The starting design is an antibody Fv set against an HTH arsR-type domain-containing protein. Its binding effects, like its structures, are computed predictions and may be mistaken.

Target sequence: MFRLLIKVGPEGMLAGEIGDALGVKQNTMSANLSVLTHAGLIRNLREGRSIRYFADMDGVRVLLQFLMEDCCGGRKEMCQPIIEEIACAC

Starting design: VH: EVKLEESGGGLVQPGGSMKLSCAASGFTFSKVSMDWVRQSPEKGLEWVAEIFSKSKNYAIHYAESVKGRFTVSRDDSKSSVYLQMNSLRAEDTGIYYCSGITLQYWGQGTLVTVSA VL: QVVLTQSPGIMSASPGEKVTITCSASSSVDQLYWFQQKPGTSPKLWIYSTSNLMSGVPARFRGSGSGTSYSLTISRMEAEDAATYYCQQSSYDYITFGGGTKLEIK

Modelled complex:
Amino acid sequence: MFRLLIKVGPEGMLAGEIGDALGVKQNTMSANLSVLTHAGLIRNLREGRSIRYFADMDGVRVLLQFLMEDCCGGRKEMCQPIIEEIACAC
Amino acid sequence: EVKLEESGGGLVQPGGSMKLSCAASGFTFSKVSMDWVRQSPEKGLEWVAEIFSKSKNYAIHYAESVKGRFTVSRDDSKSSVYLQMNSLRAEDTGIYYCSGITLQYWGQGTLVTVSA
Amino acid sequence: QVVLTQSPGIMSASPGEKVTITCSASSSVDQLYWFQQKPGTSPKLWIYSTSNLMSGVPARFRGSGSGTSYSLTISRMEAEDAATYYCQQSSYDYITFGGGTKLEIK
């Protein structure tokens, strides 16, 4: 779900489009969208009678910064190989 | 990057006509709704029209103040939205913005002046 | 049609002051949106779905309300917050904006 919104880009997706793309039930989809919204990883905006969902890349950045800060415990040497491995995947 | 660029504004007499264009790039234009919003010192921001994507059968809504005089259209092959303005009045004077993706992205605006 | 009435129309605030801008709807709306506009620039979506800040919006901003009564609050005014703020609704088959609130720094 979240990775789908990242791949789509700035136009986002309507709730129905997300459900169709993933083949999931409405209640499961609504619960997942609610969790991602509260985590600050997605945004939702009204489009007519529908809701359009977007990835929030600043929310992702803040989450990654928080995780890296705690994971390192102030020891960059322990986290540097992980950072380099993730960067090379690009 | 999302980019919206309006064109076609200028000076027109009351009762005249004018067509505005908005060229879009940086996203899949055919999947999203597009809006025209105008601004004047007297009224501030005023929504004018909205045209939905193909998935919504290109549904169109107009503000009451322009209904019957303005026609919004889109050409997905050119990633463009248009506003045909007829029977123009002094109160239609303002900066016309093209806005898209649920009013998140805005062009710089094009000035329309309706004056005798 | 739903009319959005903003109050005040113009106000000034000193740095560090708490600012509250209100938006009253003539009929109930389900969510409210706020835009910030500085002179010579296009409006920017600032707060979406009543209370959620757009990316890059300082945490001193807060949106709240329900039904017919909504507000935008700045906990501590800063010079960069001087702008015109518009509320916006789309709960029906049309979009309306409030008349705007011009916020000036003293």
């Amino acid at each position: 779900m979240f990775r789908l919104l990242i791949k789509v880009g700035p136009e986002g997706m309507l709730a129905g489009e997300i459900g169709d793309a993933l083949g999931v039930k409405q209640n499961t989809m609504s619960a997942n969208l609610s969790v991602l919204t509260h985590a600050g990883l997605i945004r939702n905006l009204r489009e007519g009678r529908s809701i359009r969902y977007f990835a929030d890349m600043d929310g992702v950045r803040v989450l990654l910064q928080f995780l890296m800060e705690d994971c390192c415990g102030g020891r960059k040497e322990m986290c540097q190989p992980i950072i380099e491995e993730i960067a090379c995947a690009c | 990057e999302v980019k919206l660029e309006e064109s076609g504004g200028g000076l027109v007499q009351p009762g005249g006509s004018m067509k505005l264009s908005c060229a879009a790039s940086g996203f899949t234009f055919s999947k999203v709704s597009m809006d025209w919003v105008r601004q004047s010192p007297e009224k501030g921001l005023e929504w004018v029209a909205e045209i939905f994507s193909k998935s919504k059968n290109y549904a169109i809504h107009y503000a009451e103040s322009v209904k019957g005089r303005f026609t919004v259209s889109r050409d997905d092959s050119k990633s463009s939205v248009y506003l045909q303005m007829n029977s123009l009045r002094a109160e239609d004077t303002g900066i016309y913005y093209c806005s898209g993706i649920t009013l998140q992205y805005w062009g710089q605006g094009t000035l329309v002046t309706v004056s005798a | 049609q739903v009319v959005l009435t903003q109050s005040p129309g113009i106000m000034s605030a000193s740095p560090g002051e708490k600012v509250t801008i209100t938006c009253s709807a003539s009929s109930s709306v389900d969510q409210l949106y706020w835009f910030q506009q500085k002179p010579g620039t296009s409006p920017k979506l600032w707060i979406y779905s009543t209370s959620n800040l757009m990316s890059g919006v300082p945490a001193r901003f807060r949106g709240s309300g329900s039904g017919t009564s909504y507000s935008l609050t700045i906990s501590r005014m800063e010079a960069e917050d001087a702008a015109t703020y518009y509320c916006q609704q789309s709960s029906y088959d049309y979009i309306t904006f409030g008349g705007g609130t011009k916020l000036e720094i003293k």

Numbering runs sequentially along each chain. Binder residues are marked heavy or light, and all others are the target's. The heavy chain covers the target's P10–E11 loop and the strand residues around E47 and R52. The light chain lies along R43 to R46 and reaches R49 and D58. Each candidate is built from the best design so far, the incumbent, and compared with it.

## Heavy 26 and 52

How does heavy G26L/F52L change affinity? It probably lowers it. Heavy G26 in CDR-H1 only grazes P10, while heavy F52 in CDR-H2 rests on E47 and G48. The candidate cannot be placed reliably, so the cause is uncertain: losing either glycine's flexibility or the flat ring could matter.

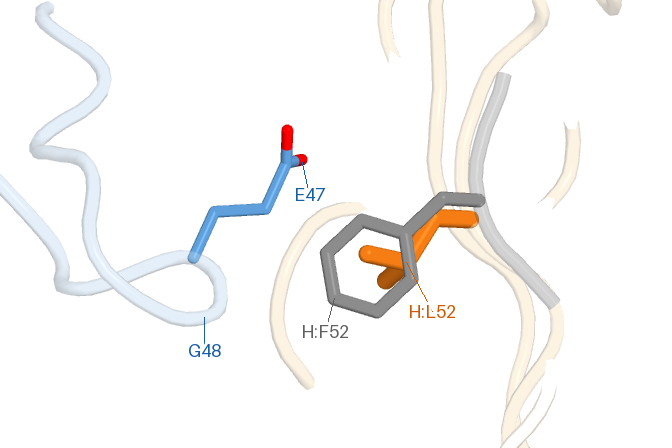
Heavy F52L beside target E47 and G48, with the old side chain gray, the new one orange and target residues blue. In every panel, a dashed line is a polar contact in that particular model; the discussion ignores those that don't recur across predictions.

## Heavy 27, light 33

Is heavy F27I/light Y33D likely to hurt the interaction? Yes, it likely does. Heavy F27 brushes P10 and E11. Light Y33 in CDR-L1 lies against L45 and hydrogen-bonds to the R46 backbone. No dependable pose emerges, but a short, charged aspartate seems a poor neighbor for leucine.

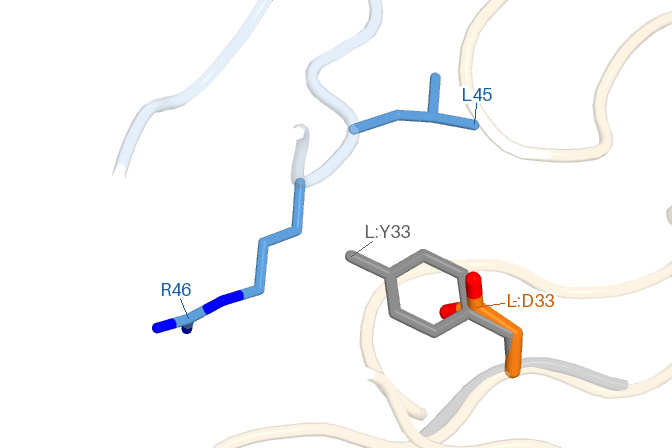
Light Y33D, laid onto the earlier pose, near target L45 and R46.

## Heavy 102, light 30

Is binding enhanced by heavy T102D/light D30G? No, it is predicted to diminish. Heavy T102 in CDR-H3 nestles among L45, E47 and R52, and light D30 forms a salt bridge with R46. The new arrangement is uncertain, but aspartate could repel E47, and glycine cannot keep the bridge.

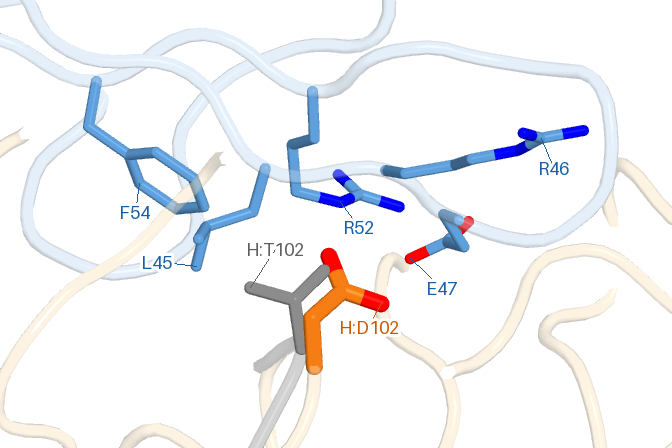
Heavy T102D among target L45, R46, E47, R52 and F54.

## Heavy 32, light 90

Does heavy V32Y/light S90G reduce binding? Yes, the model expects so. Heavy V32 sits against E11, and the backbone of light S90 in CDR-L3 hydrogen-bonds to R46. Without a trustworthy pose, crowding by tyrosine and loosening by glycine both remain possible.

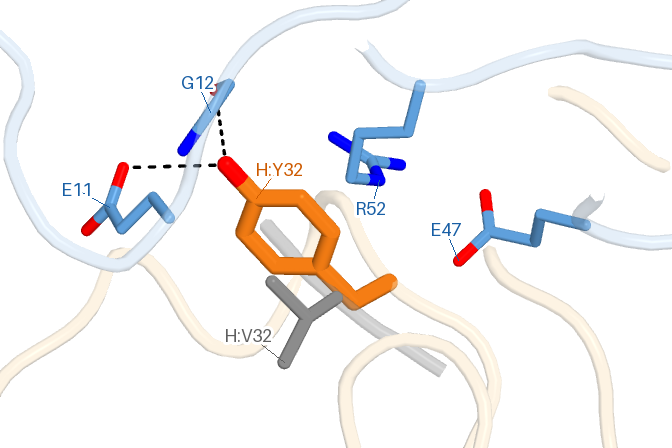
Heavy V32Y near target E11, G12, E47 and R52.

## Heavy 52, light 55

What does heavy F52Y/light S55G do to affinity? It probably leaves it about unchanged. Tyrosine trades the packing on E47 and G48 for a hydrogen bond to the G48 backbone, while glycine gives up serine's bond to D58. Elsewhere, heavy Y105 meets P10 and heavy S33 stops packing against E47. Gains and losses may cancel, and the starting design stays the incumbent.

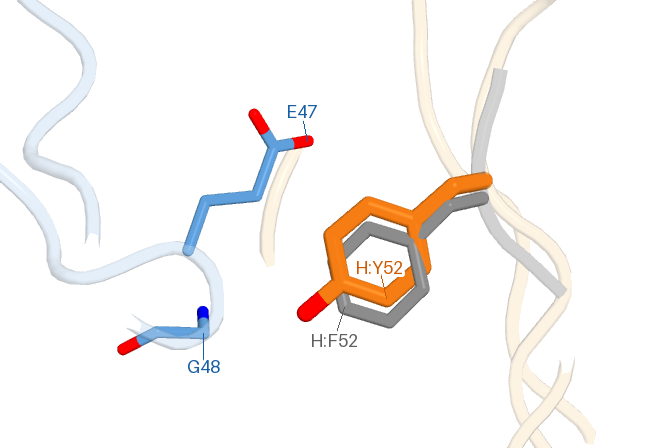
Heavy F52Y beside target E47 and G48.

## Heavy 33, light 55

Would heavy S33Y/light S55D harm the interaction? Yes, it probably would. The two serines hydrogen-bond to E47 and D58, respectively. The candidate finds no convincing placement. Tyrosine may be too large beside E47, and aspartate would bring like charges together at D58.

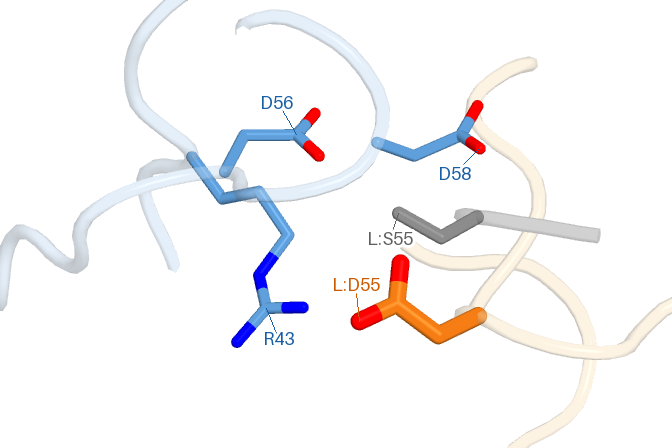
Light S55D near target R43, D56 and D58.

## Heavy 56, light 55

Does heavy K56T/light S55R improve binding? No, predicted binding falls. Heavy K56 hydrogen-bonds to S50, which threonine may be too short to reach. Arginine might seem a natural partner for D58, but it is far bulkier than serine, and R43 is nearby. With no clear pose, both explanations are tentative.

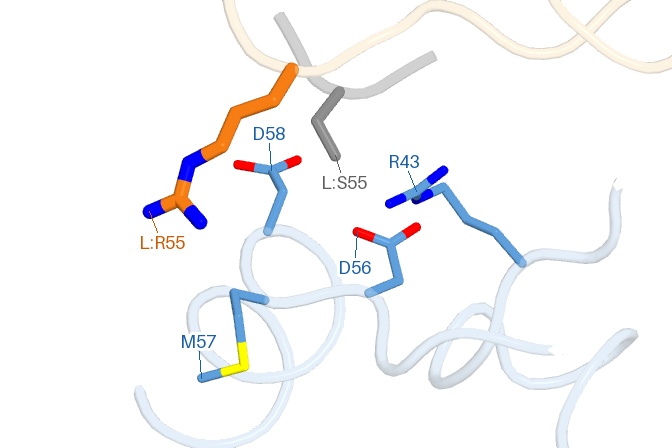
Light S55R near target R43, D56, M57 and D58.

## Heavy 55, light 91

Does heavy S55R/light S91Y weaken binding? No, it is expected to strengthen it. Serine at heavy 55, in CDR-H2, hardly reaches E17. Arginine lies along the helix at G16 and E17, hydrogen-bonds to the G16 backbone and forms a salt bridge with D20. Light 91 only skims R46 before and after, while heavy F27 settles against E11.

A long, positive side chain on an acidic patch is the plausible explanation, though the mutations are not tested separately. This candidate becomes the incumbent.

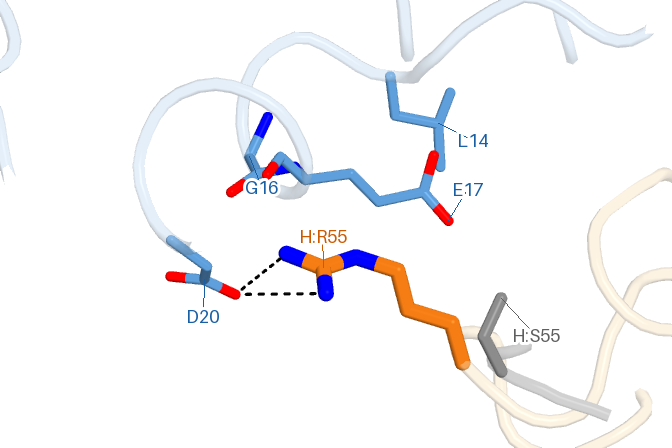
Heavy S55R beside target L14, G16, E17 and D20.

## Light 33 and 49

How does light Y33L/S49T affect affinity? It probably stays much the same. Hydrogen bonds to the backbones of R46 and N44 disappear, leaving only faint contact with L45 and N44. Those bonds appear dispensable here, but neither mutation is kept.

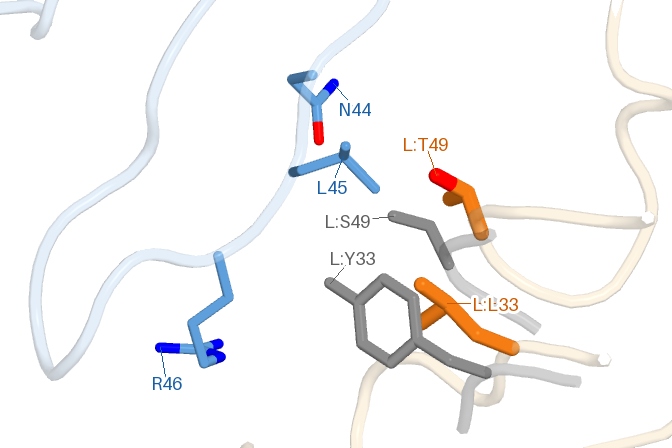
Light Y33L/S49T along target N44, L45 and R46.

## Heavy 52, light 33

Is heavy F52W/light Y33Q likely to hurt? Yes, it likely is, and the pose becomes uncertain. Tryptophan may overfill phenylalanine's place on E47 and G48. Losing tyrosine's bond to the R46 backbone is a weaker explanation, since the leucine candidate manages without it.

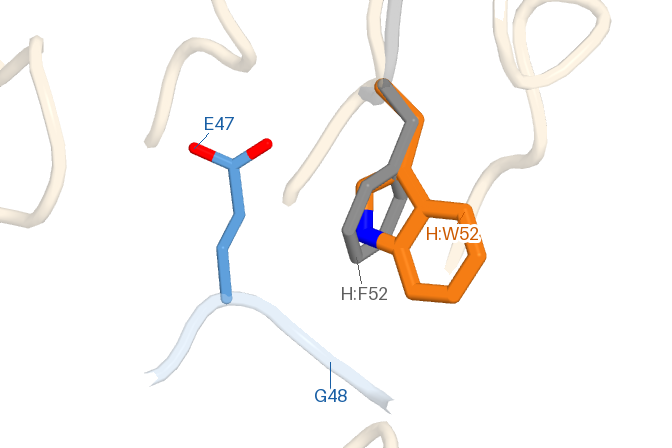
Heavy F52W beside target E47 and G48.

## Heavy 32, light 90

Is binding enhanced by heavy V32W/light S90Q? No, it is predicted to drop sharply, with no credible pose. Heavy V32 leans on E11, whereas light S90 now only brushes R46 and G48. Both aromatics tried at heavy 32 accompany losses, suggesting limited room, although light 90 changes each time too.

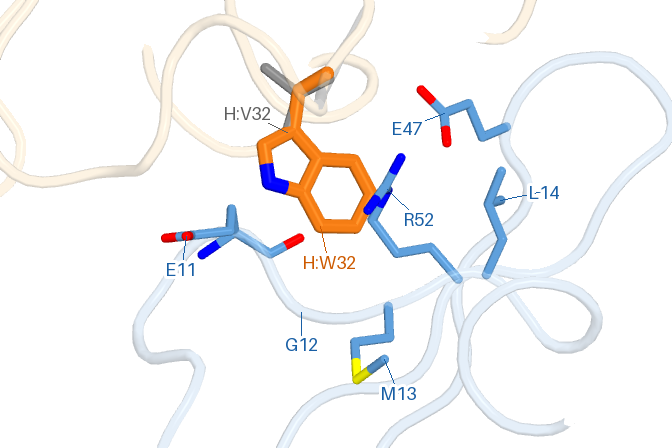
Heavy V32W, laid onto the earlier pose, near target E11, G12, M13, L14, E47 and R52.

## Heavy 55 and 104

Does heavy R55S/Q104L reduce binding? Yes, it probably does. Serine cannot match arginine's reach to D20. Heavy Q104 in CDR-H3 rests on L45 and F54, where leucine looks chemically reasonable. The candidate has no settled pose, so leucine's own effect is unknown.

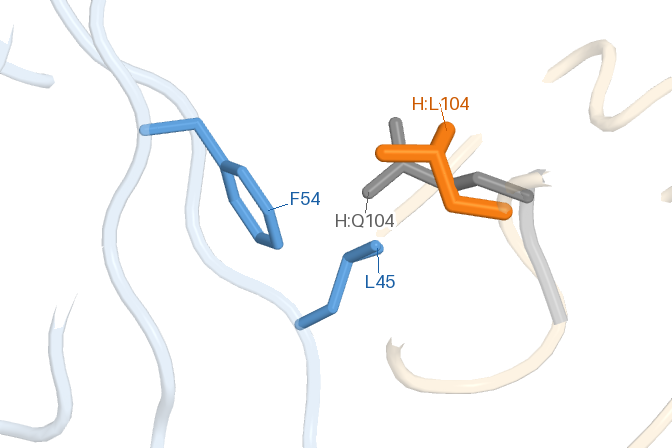
Heavy Q104L beside target L45 and F54.

## Heavy 33, light 90

How does heavy S33A/light S90N change affinity? It probably raises it. Alanine loses serine's side-chain hydrogen bond to E47 but keeps the backbone bond and the packing. Asparagine turns a glancing contact into packing on R46 and a hydrogen bond to its backbone. Light S49 loses its bond to N44.

Asparagine's amide may have just the right reach, though alanine could also contribute. Both mutations enter the incumbent.

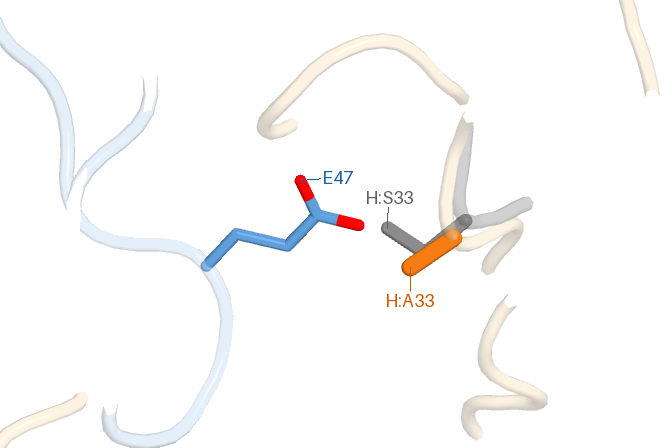
Heavy S33A beside target E47.

## Light 30 and 93

Would light D30E/D93Y hurt the interaction? Yes, it likely would. Glutamate preserves the salt bridge with R46, but tyrosine replaces the one to R49 with packing on G48 and R49. Light Y92 also meets R49, and heavy Q104 gains contact with R43 and F54. These additions may not repay the lost charge pairing, or glutamate may fit less well.

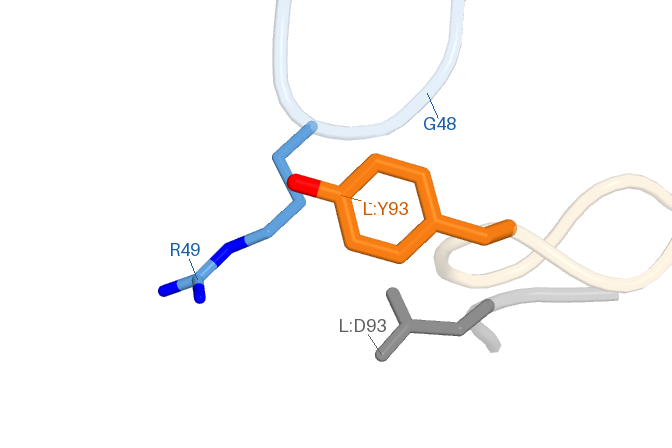
Light D93Y beside target G48 and R49.

## Heavy 33 and 55

Does heavy A33S/R55S strengthen binding? No, the prediction is weaker binding. Heavy 33 again hydrogen-bonds to E47 through its side chain, while heavy 55 lets go of G16 and D20 and scarcely touches E17. Heavy T102 slips off R52, though heavy Q104 and light M54 gain contacts around R43. Both candidates that remove heavy R55 fare worse, which supports its value without isolating it.

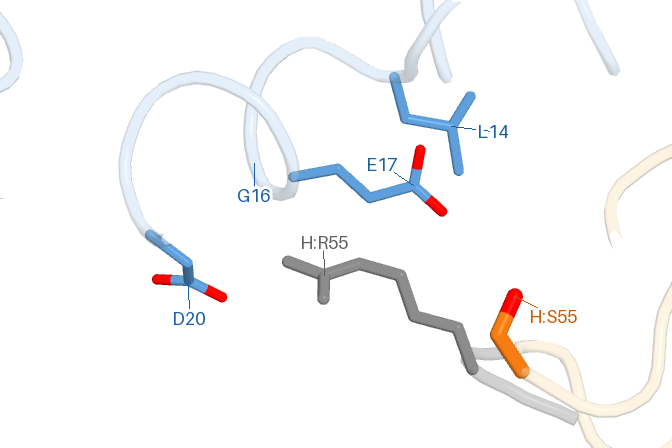
Heavy R55S near target L14, G16, E17 and D20.

## Heavy 103, light 33

Does heavy L103R/light Y33H reduce binding? No, it is predicted to increase it. Heavy 103 in CDR-H3 goes from no stable contact to grazing R46. Histidine gives up tyrosine's bond to the R46 backbone and only brushes L45. Heavy Q104 gains a hydrogen bond to R43, while heavy T102 and light N90 lose packing on R52 and R46, respectively. These contacts do not explain the gain. Both mutations are kept.

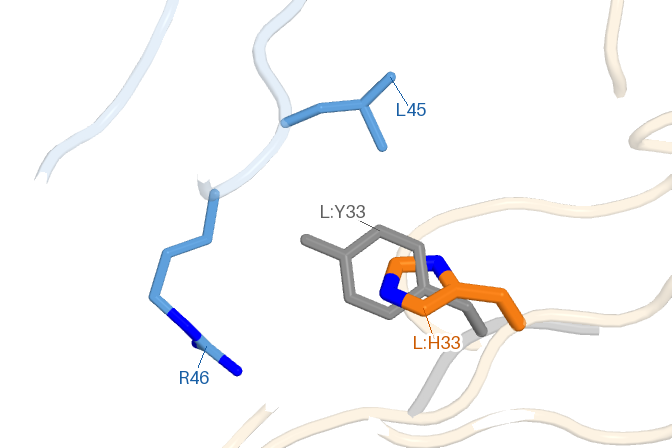
Light Y33H near target L45 and R46.

## What the target favors

That last incumbent is the best overall, carrying heavy S33A/S55R/L103R and light Y33H/S90N/S91Y. Its predicted binding is far better than the start's, with moderate confidence in the modelled interface.

Final design: VH: EVKLEESGGGLVQPGGSMKLSCAASGFTFSKVAMDWVRQSPEKGLEWVAEIFSKRKNYAIHYAESVKGRFTVSRDDSKSSVYLQMNSLRAEDTGIYYCSGITRQYWGQGTLVTVSA VL: QVVLTQSPGIMSASPGEKVTITCSASSSVDQLHWFQQKPGTSPKLWIYSTSNLMSGVPARFRGSGSGTSYSLTISRMEAEDAATYYCQQNYYDYITFGGGTKLEIK

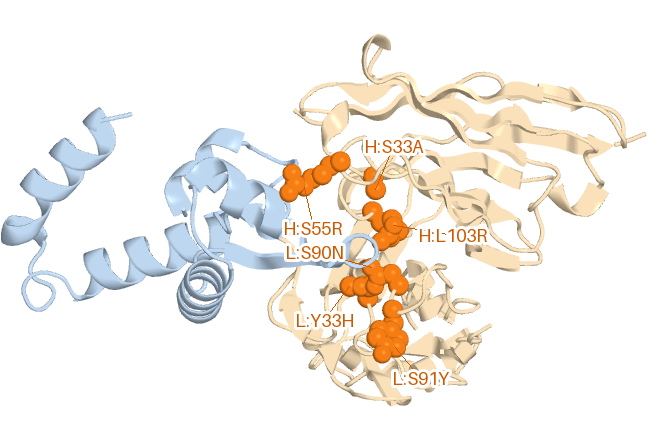
The final complex, with the target pale blue, the binder pale orange and side chains that differ from the start as orange spheres.

The predictions favor a binder that matches the target's charges: arginine at heavy 55 reaching D20, aspartate at light 30 facing R46, and asparagine at light 90 hydrogen-bonding to R46. Heavy T28, I101, T102 and Q104 add polar and packing contacts across P10, E11, R43, L45 and F54.

Near E11 and E47, they favor compact side chains at heavy 32 and 33, with phenylalanine or possibly tyrosine at heavy 52. Light 33 accommodates histidine or leucine as well as tyrosine.

Because mutations come in pairs, the cautions are provisional. Avoid large aromatics at heavy 32 and 33, leucine or tryptophan at heavy 52, aspartate at heavy 102, aspartate or glutamine at light 33, and either charge at light 55. Keep heavy R55 and the aspartates at light 30 and 93.